A binder for this site on the thioredoxin domain of rice protein disulfide isomerase-like 1-5 had to grip a surface made of loops, where tryptophan, proline and valine side chains lay among polar groups and charges. The chemical problem was to cover the nonpolar atoms without leaving their polar neighbors cut off from both water and hydrogen-bond partners.

Target sequence: LLEGTLPPYFRSEPVPEEKGPIEKVVGRTFDSSVLESPQNVFLEVHAPWCVDCEAISKNVEKLAKHFNDLGQTNLKFARIDASVNEHPKLQINNYPTLLLYPAQDKSNPIKLSKKSNLKDMAKFVKEKLQ

Starting nanobody, 122 residues: QVQLQESGGGLVQAGGSLRLSCAAAGRTDNIEYMGWFRQAPGKEREFVGTMRRSDGATYYADSVKGRFIISRDNAKNTVYLQMNSLKPEDTAVYYCAAVVKNPVTGKLTQYWGQGTQVTVSS

All structures and outcomes here came from computation, and none was checked by measurement. Residues were numbered sequentially along each chain, not by an antibody scheme. Each mutant was compared with its parent, the best design at that point.

The first mutant was Y33F, in CDR1. The binder's Tyr33 had rested against target Pro48 and Trp49 and formed a hydrogen bond with Ser83. Removing its hydroxyl was predicted to strengthen binding, and the mutant became the parent. Phe33 kept both nonpolar contacts and lost the hydrogen bond, which suggested that the bond had not repaid the cost of taking the hydroxyl out of water.

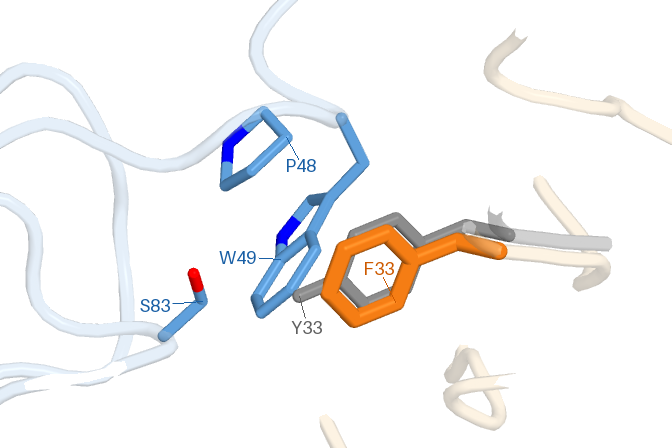
Y33F beside target Pro48, Trp49 and Ser83, with the old side chain in gray, the new one in orange and target residues in blue. Dashes in these pictures mark polar contacts in a single prediction; the description keeps to bonds found in a majority of the models.

F33H+T50Y+R52Y changed that ring again, along with two CDR2 residues. Thr50 had touched target Trp49, while Arg52 had bonded to the backbone of target Ser83 and sat near the like charge of target Arg11. Predicted binding was far weaker. The mutant had no dependable pose from which to read contacts. A more polar ring at 33 or crowding by either tyrosine could have been responsible.

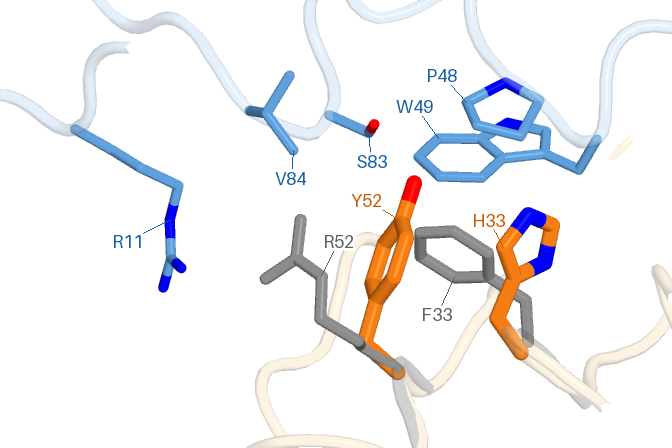
R52Y and F33H, with the mutant laid onto the parent's pose near target Arg11, Pro48, Trp49, Ser83 and Val84.

Y59N put a small amide in place of a CDR2 tyrosine that had leaned on target Trp49 and hydrogen-bonded to the Ser83 backbone. The mutation was predicted to destabilize the complex severely, and the nanobody could not be placed reliably. In this parent, asparagine apparently could not make up for the lost ring and its reach.

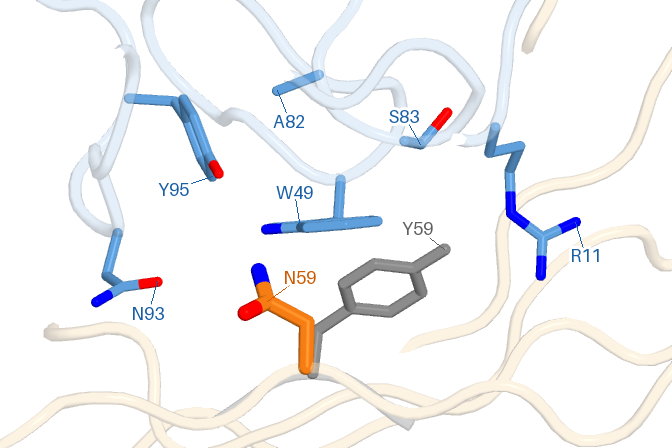
Y59N superimposed on the parent's pose, with target residues including Trp49, Ser83 and Tyr95.

T50A trimmed the threonine lying against target Trp49 to a methyl group. The modelled interface deteriorated. Ala50 still touched Trp49, but the pose shifted. Binder Phe47, Asp62 and Gln110 gained contacts with target Tyr95, Gln91 and Val51, respectively, while binder Phe37 left Val51 and Arg52 moved away from target Ser83 and Arg11. Threonine probably filled the space beside Trp49 better.

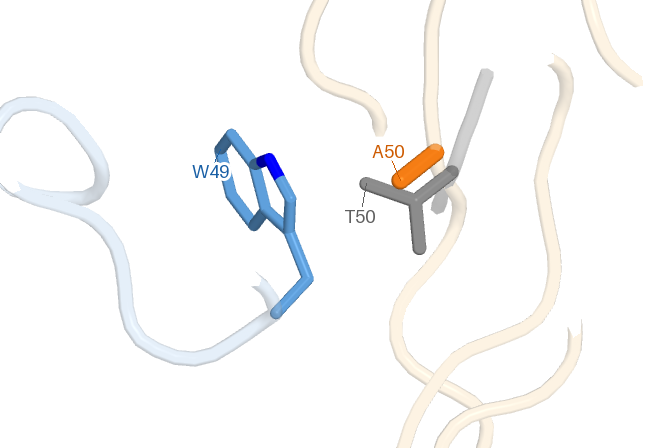
T50A next to target Trp49.

F33M offered a flexible thioether in place of the ring that covered target Pro48 and Trp49. It was predicted to weaken binding greatly, and no trustworthy pose emerged. Since methionine is also nonpolar, the flat, rigid shape of phenylalanine seemed to matter as well as its hydrophobicity.

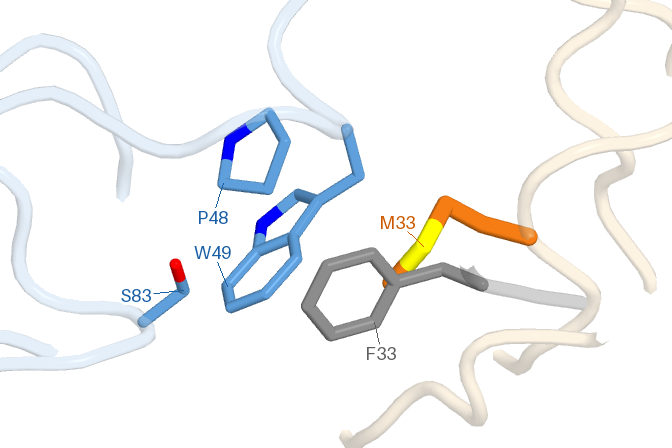
F33M with target Pro48, Trp49 and Ser83.

A57W+Y59N+V99L spanned two loops. In CDR2, Ala57 had grazed target Arg11, and Tyr59 had met Trp49 and the Ser83 backbone. In CDR3, Val99 had contacted target Pro48 and Trp49. Predicted binding was weaker, so the parent still carried only Y33F. The mutant docked differently, with Trp57 on target Trp49 and Val51, Asn59 bonded to the Pro48 backbone, and Leu99 on Trp49. The new tryptophan may have encouraged this arrangement, but the three effects could not be separated.

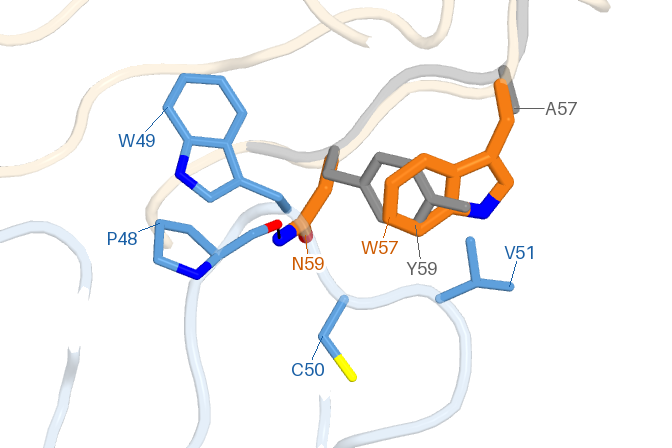
Y59N and A57W, with the parent laid onto the new pose beside target Pro48, Trp49, Cys50 and Val51.

D55R reversed a charge in CDR2, where Asp55 had formed a salt bridge with target Arg11. The mutation was predicted to stabilize the complex and was carried forward. Arg55 made no lasting contact with the target, but the pose shifted. Framework Phe47 now lay against target Tyr95, and its backbone formed hydrogen bonds with the Asn93 backbone and with Asn94. Binder Phe37 lost target Val51, and Arg52 gave up both its bond to Ser83 and its closeness to Arg11. The benefit was probably indirect, arising from the new framework contacts and perhaps from less repulsion between Arg52 and the target.

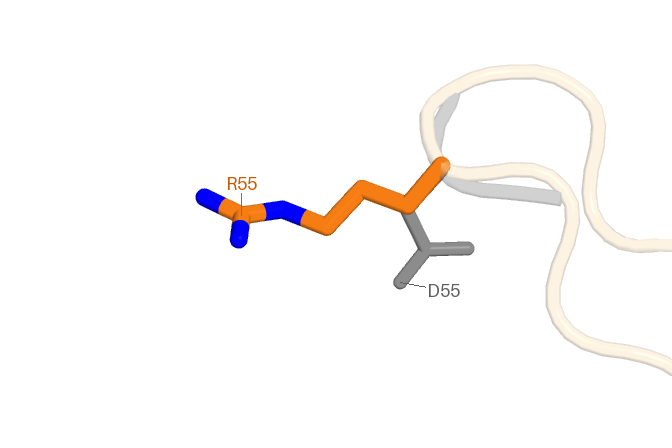
D55R, with the parent laid onto the new pose and no target residue near enough to draw.

In T50R+T58L+L108D, the replaced residues were Thr50, which had touched target Trp49, Thr58, which had brushed Arg11, and Leu108 of CDR3, which now rested on Val51. The modelled interface deteriorated sharply, leaving no well-defined pose. Burying new charges beside nonpolar target residues was a plausible cause, although no single mutation could be blamed.

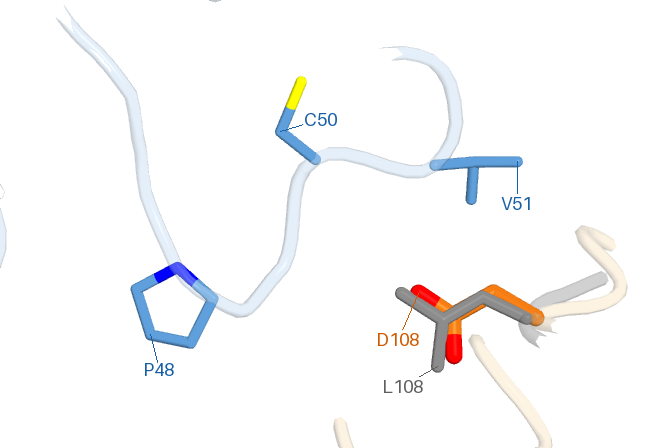
L108D, with the mutant laid onto the parent's pose near target Pro48, Cys50 and Val51.

Next came R52K+V99T+L108F. Arg52 had only skimmed target Pro48, Val99 had contacted Trp49 and Val51, and Leu108 had also covered Val51. The combination was predicted to weaken binding. In a shifted pose, Lys52 just reached target Val84, Thr99 lay on Pro48 and Trp49, and Phe108 met Pro48. Binder Phe37, Tyr59 and Asp62 regained their starting interactions with target Val51, Ser83 and Asn93. However, binder Phe47 lost its hold on target Asn93, Asn94 and Tyr95, which may have outweighed those gains.

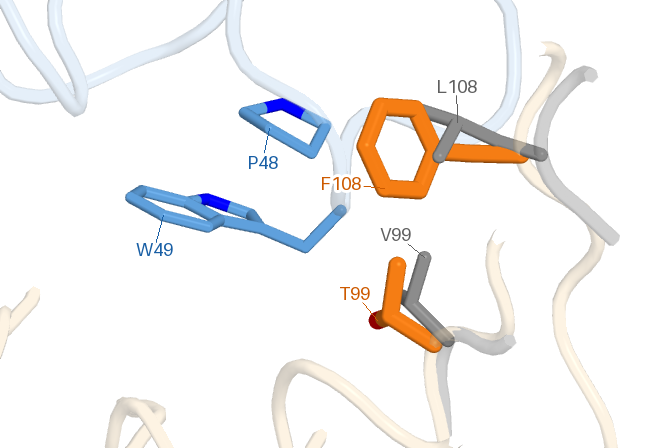
V99T and L108F beside target Pro48 and Trp49, with the parent laid onto the new pose.

V99L alone added one carbon to the side chain touching target Trp49 and Val51. Predicted binding was much weaker. Leu99 contacted Pro48 instead, and the nanobody shifted. Its Phe37 returned to target Val51, and Arg52 and Tyr59 bonded to the Ser83 backbone, but Phe47 again parted from target Asn93, Asn94 and Tyr95. Leucine seemed too long for the space that valine occupied in the parent's pose.

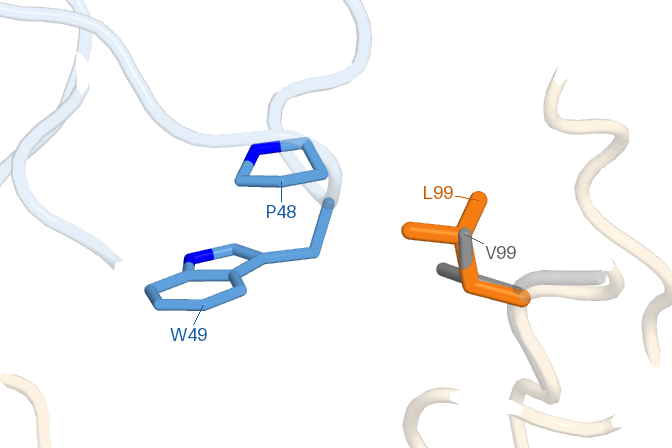
V99L with target Pro48 and Trp49, the parent superimposed on the new pose.

Y59W enlarged the ring that, in this parent, sat against target Trp49 and Ser83. It was predicted to destabilize the complex. Trp59 touched the same two residues, so the contacts did not explain the difference.

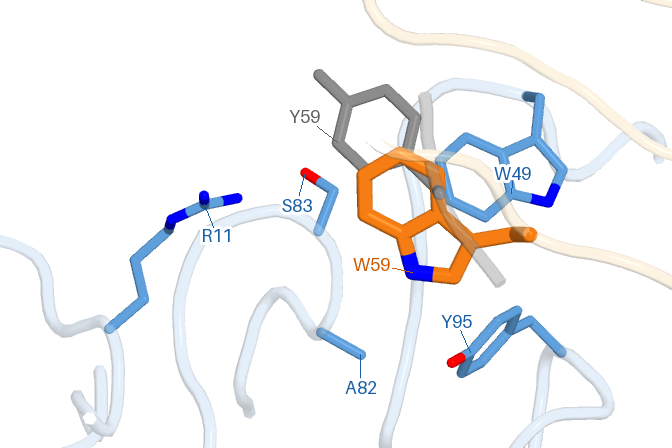
Y59W among target Arg11, Trp49, Ala82, Ser83 and Tyr95.

M34R+Y59N+L108K placed one mutation in each CDR. Met34 had no persistent target contact, Tyr59 had lain on target Trp49 and Ser83, and Leu108 on Val51. The modelled interface improved, and all three mutations passed into the parent. Arg34 also lacked a steady partner on the target. Asn59 kept both of the tyrosine's contacts and added a hydrogen bond to the Ser83 backbone, while Lys108 bonded to the backbone of target Pro48. Binder Asp62 and Ser63 lost their backbone bonds to target Asn93.

The new hydrogen bonds may have supplied the gain, though this mutant could not apportion the credit. Y59N had fared very poorly alone in an earlier parent, so its effect apparently depended on the pose or on the accompanying mutations.

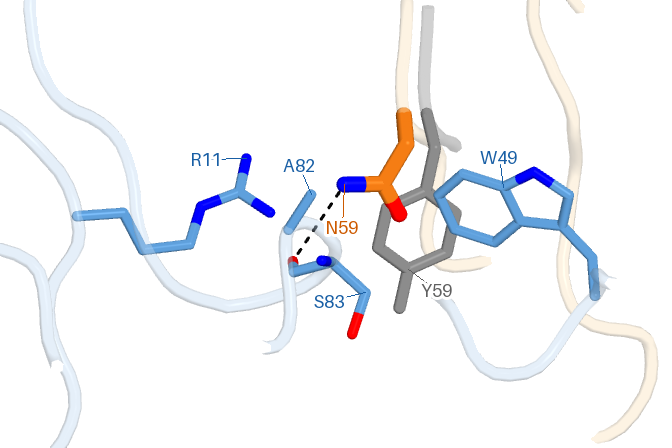
Y59N with target Arg11, Trp49, Ala82 and Ser83.

K108L restored the original leucine, removing the amine from a residue that had bonded to the backbone of target Pro48. The reversion was predicted to weaken binding, so lysine stayed. Leu108 returned to target Val51, while binder Val99 lost its own contact with that residue. This isolated a contribution from Lys108, which probably helped by satisfying a backbone carbonyl and leaving Val51 accessible to Val99.

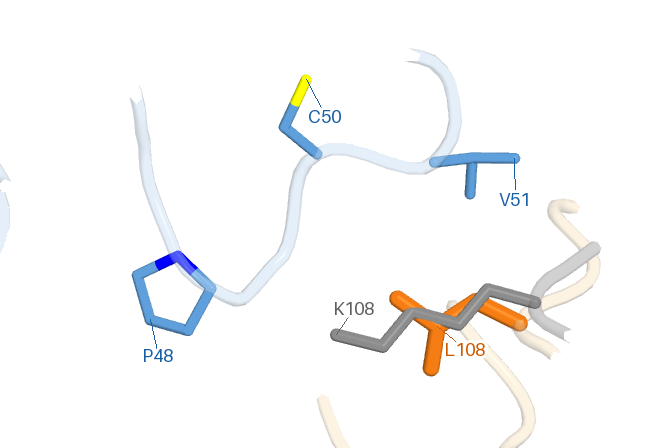
K108L near target Pro48, Cys50 and Val51.

R52Y exchanged a flexible, charged side chain for an aromatic one at a position that made only glancing contact with target Pro48. The mutation was predicted to destabilize the complex greatly. Tyr52 found no stable target contact, and so small a change in contacts did not account for the size of the loss. An effect on the shape or charge of CDR2 was possible.

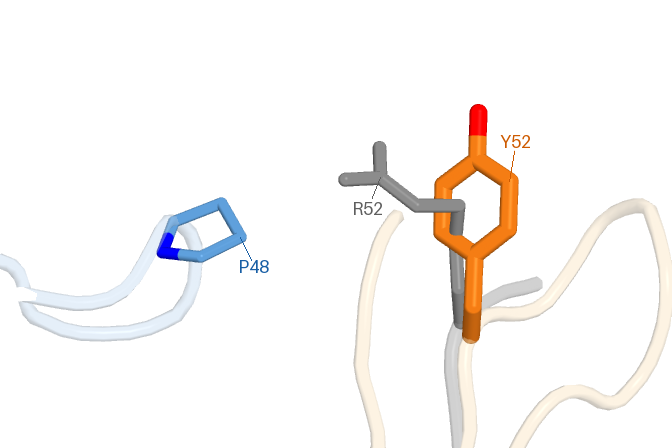
R52Y with target Pro48.

F33W put an indole in place of the phenyl ring on target Pro48 and Trp49. Predicted binding was weaker, and phenylalanine was retained. Trp33 kept both partners, so the contacts gave no clear reason. Taken with tyrosine and methionine, the result suggested that the position suited a compact aromatic ring without a polar group.

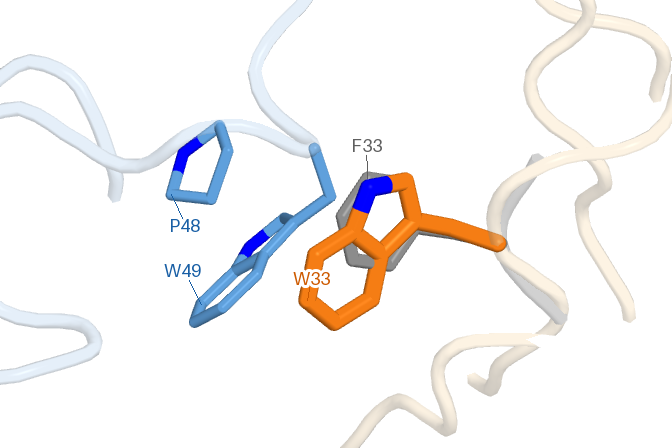
F33W against target Pro48 and Trp49.

The best design overall was Y33F+M34R+D55R+Y59N+L108K. Its predicted binding was far stronger than that of the starting nanobody, and its modelled interface was well defined.

Final sequence: QVQLQESGGGLVQAGGSLRLSCAAAGRTDNIEFRGWFRQAPGKEREFVGTMRRSRGATNYADSVKGRFIISRDNAKNTVYLQMNSLKPEDTAVYYCAAVVKNPVTGKKTQYWGQGTQVTVSS

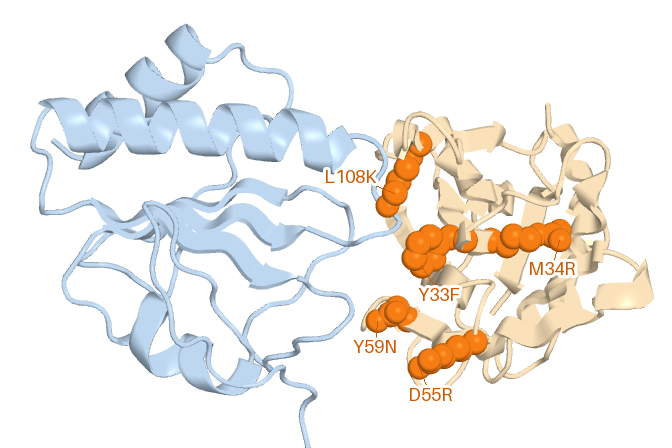
The whole final complex, with the target in pale blue, the binder in pale orange and side chains that differ from the start as orange spheres.

The predictions favored a binder that surrounded target Pro48, Trp49 and Val51 with closely sized side chains: a plain aromatic ring at 33, threonine at 50 and a short, branched valine at 99, with Gln110 also covering Val51. Around that core, they favored hydrogen bonds to the target's backbone, from Lys108 to Pro48 and from Asn59 to Ser83, although asparagine was an acceptable replacement for tyrosine only in the final combination. The framework carried part of the interface too. Phe47 touched target Trp49 and Tyr95 and paired with the Asn93 backbone, in a pose that appeared with Arg55, and Lys65 formed a salt bridge with target Glu86. Any contribution from Arg34 remained unresolved.

The predictions disfavored methionine or tryptophan at binder position 33, alanine at 50, tyrosine at 52, tryptophan at 59 and leucine at 99, and preferred lysine to leucine at 108. They also argued against changes that drew Phe47 away from the target loop running from Asn93 to Tyr95, even when other contacts were gained in exchange.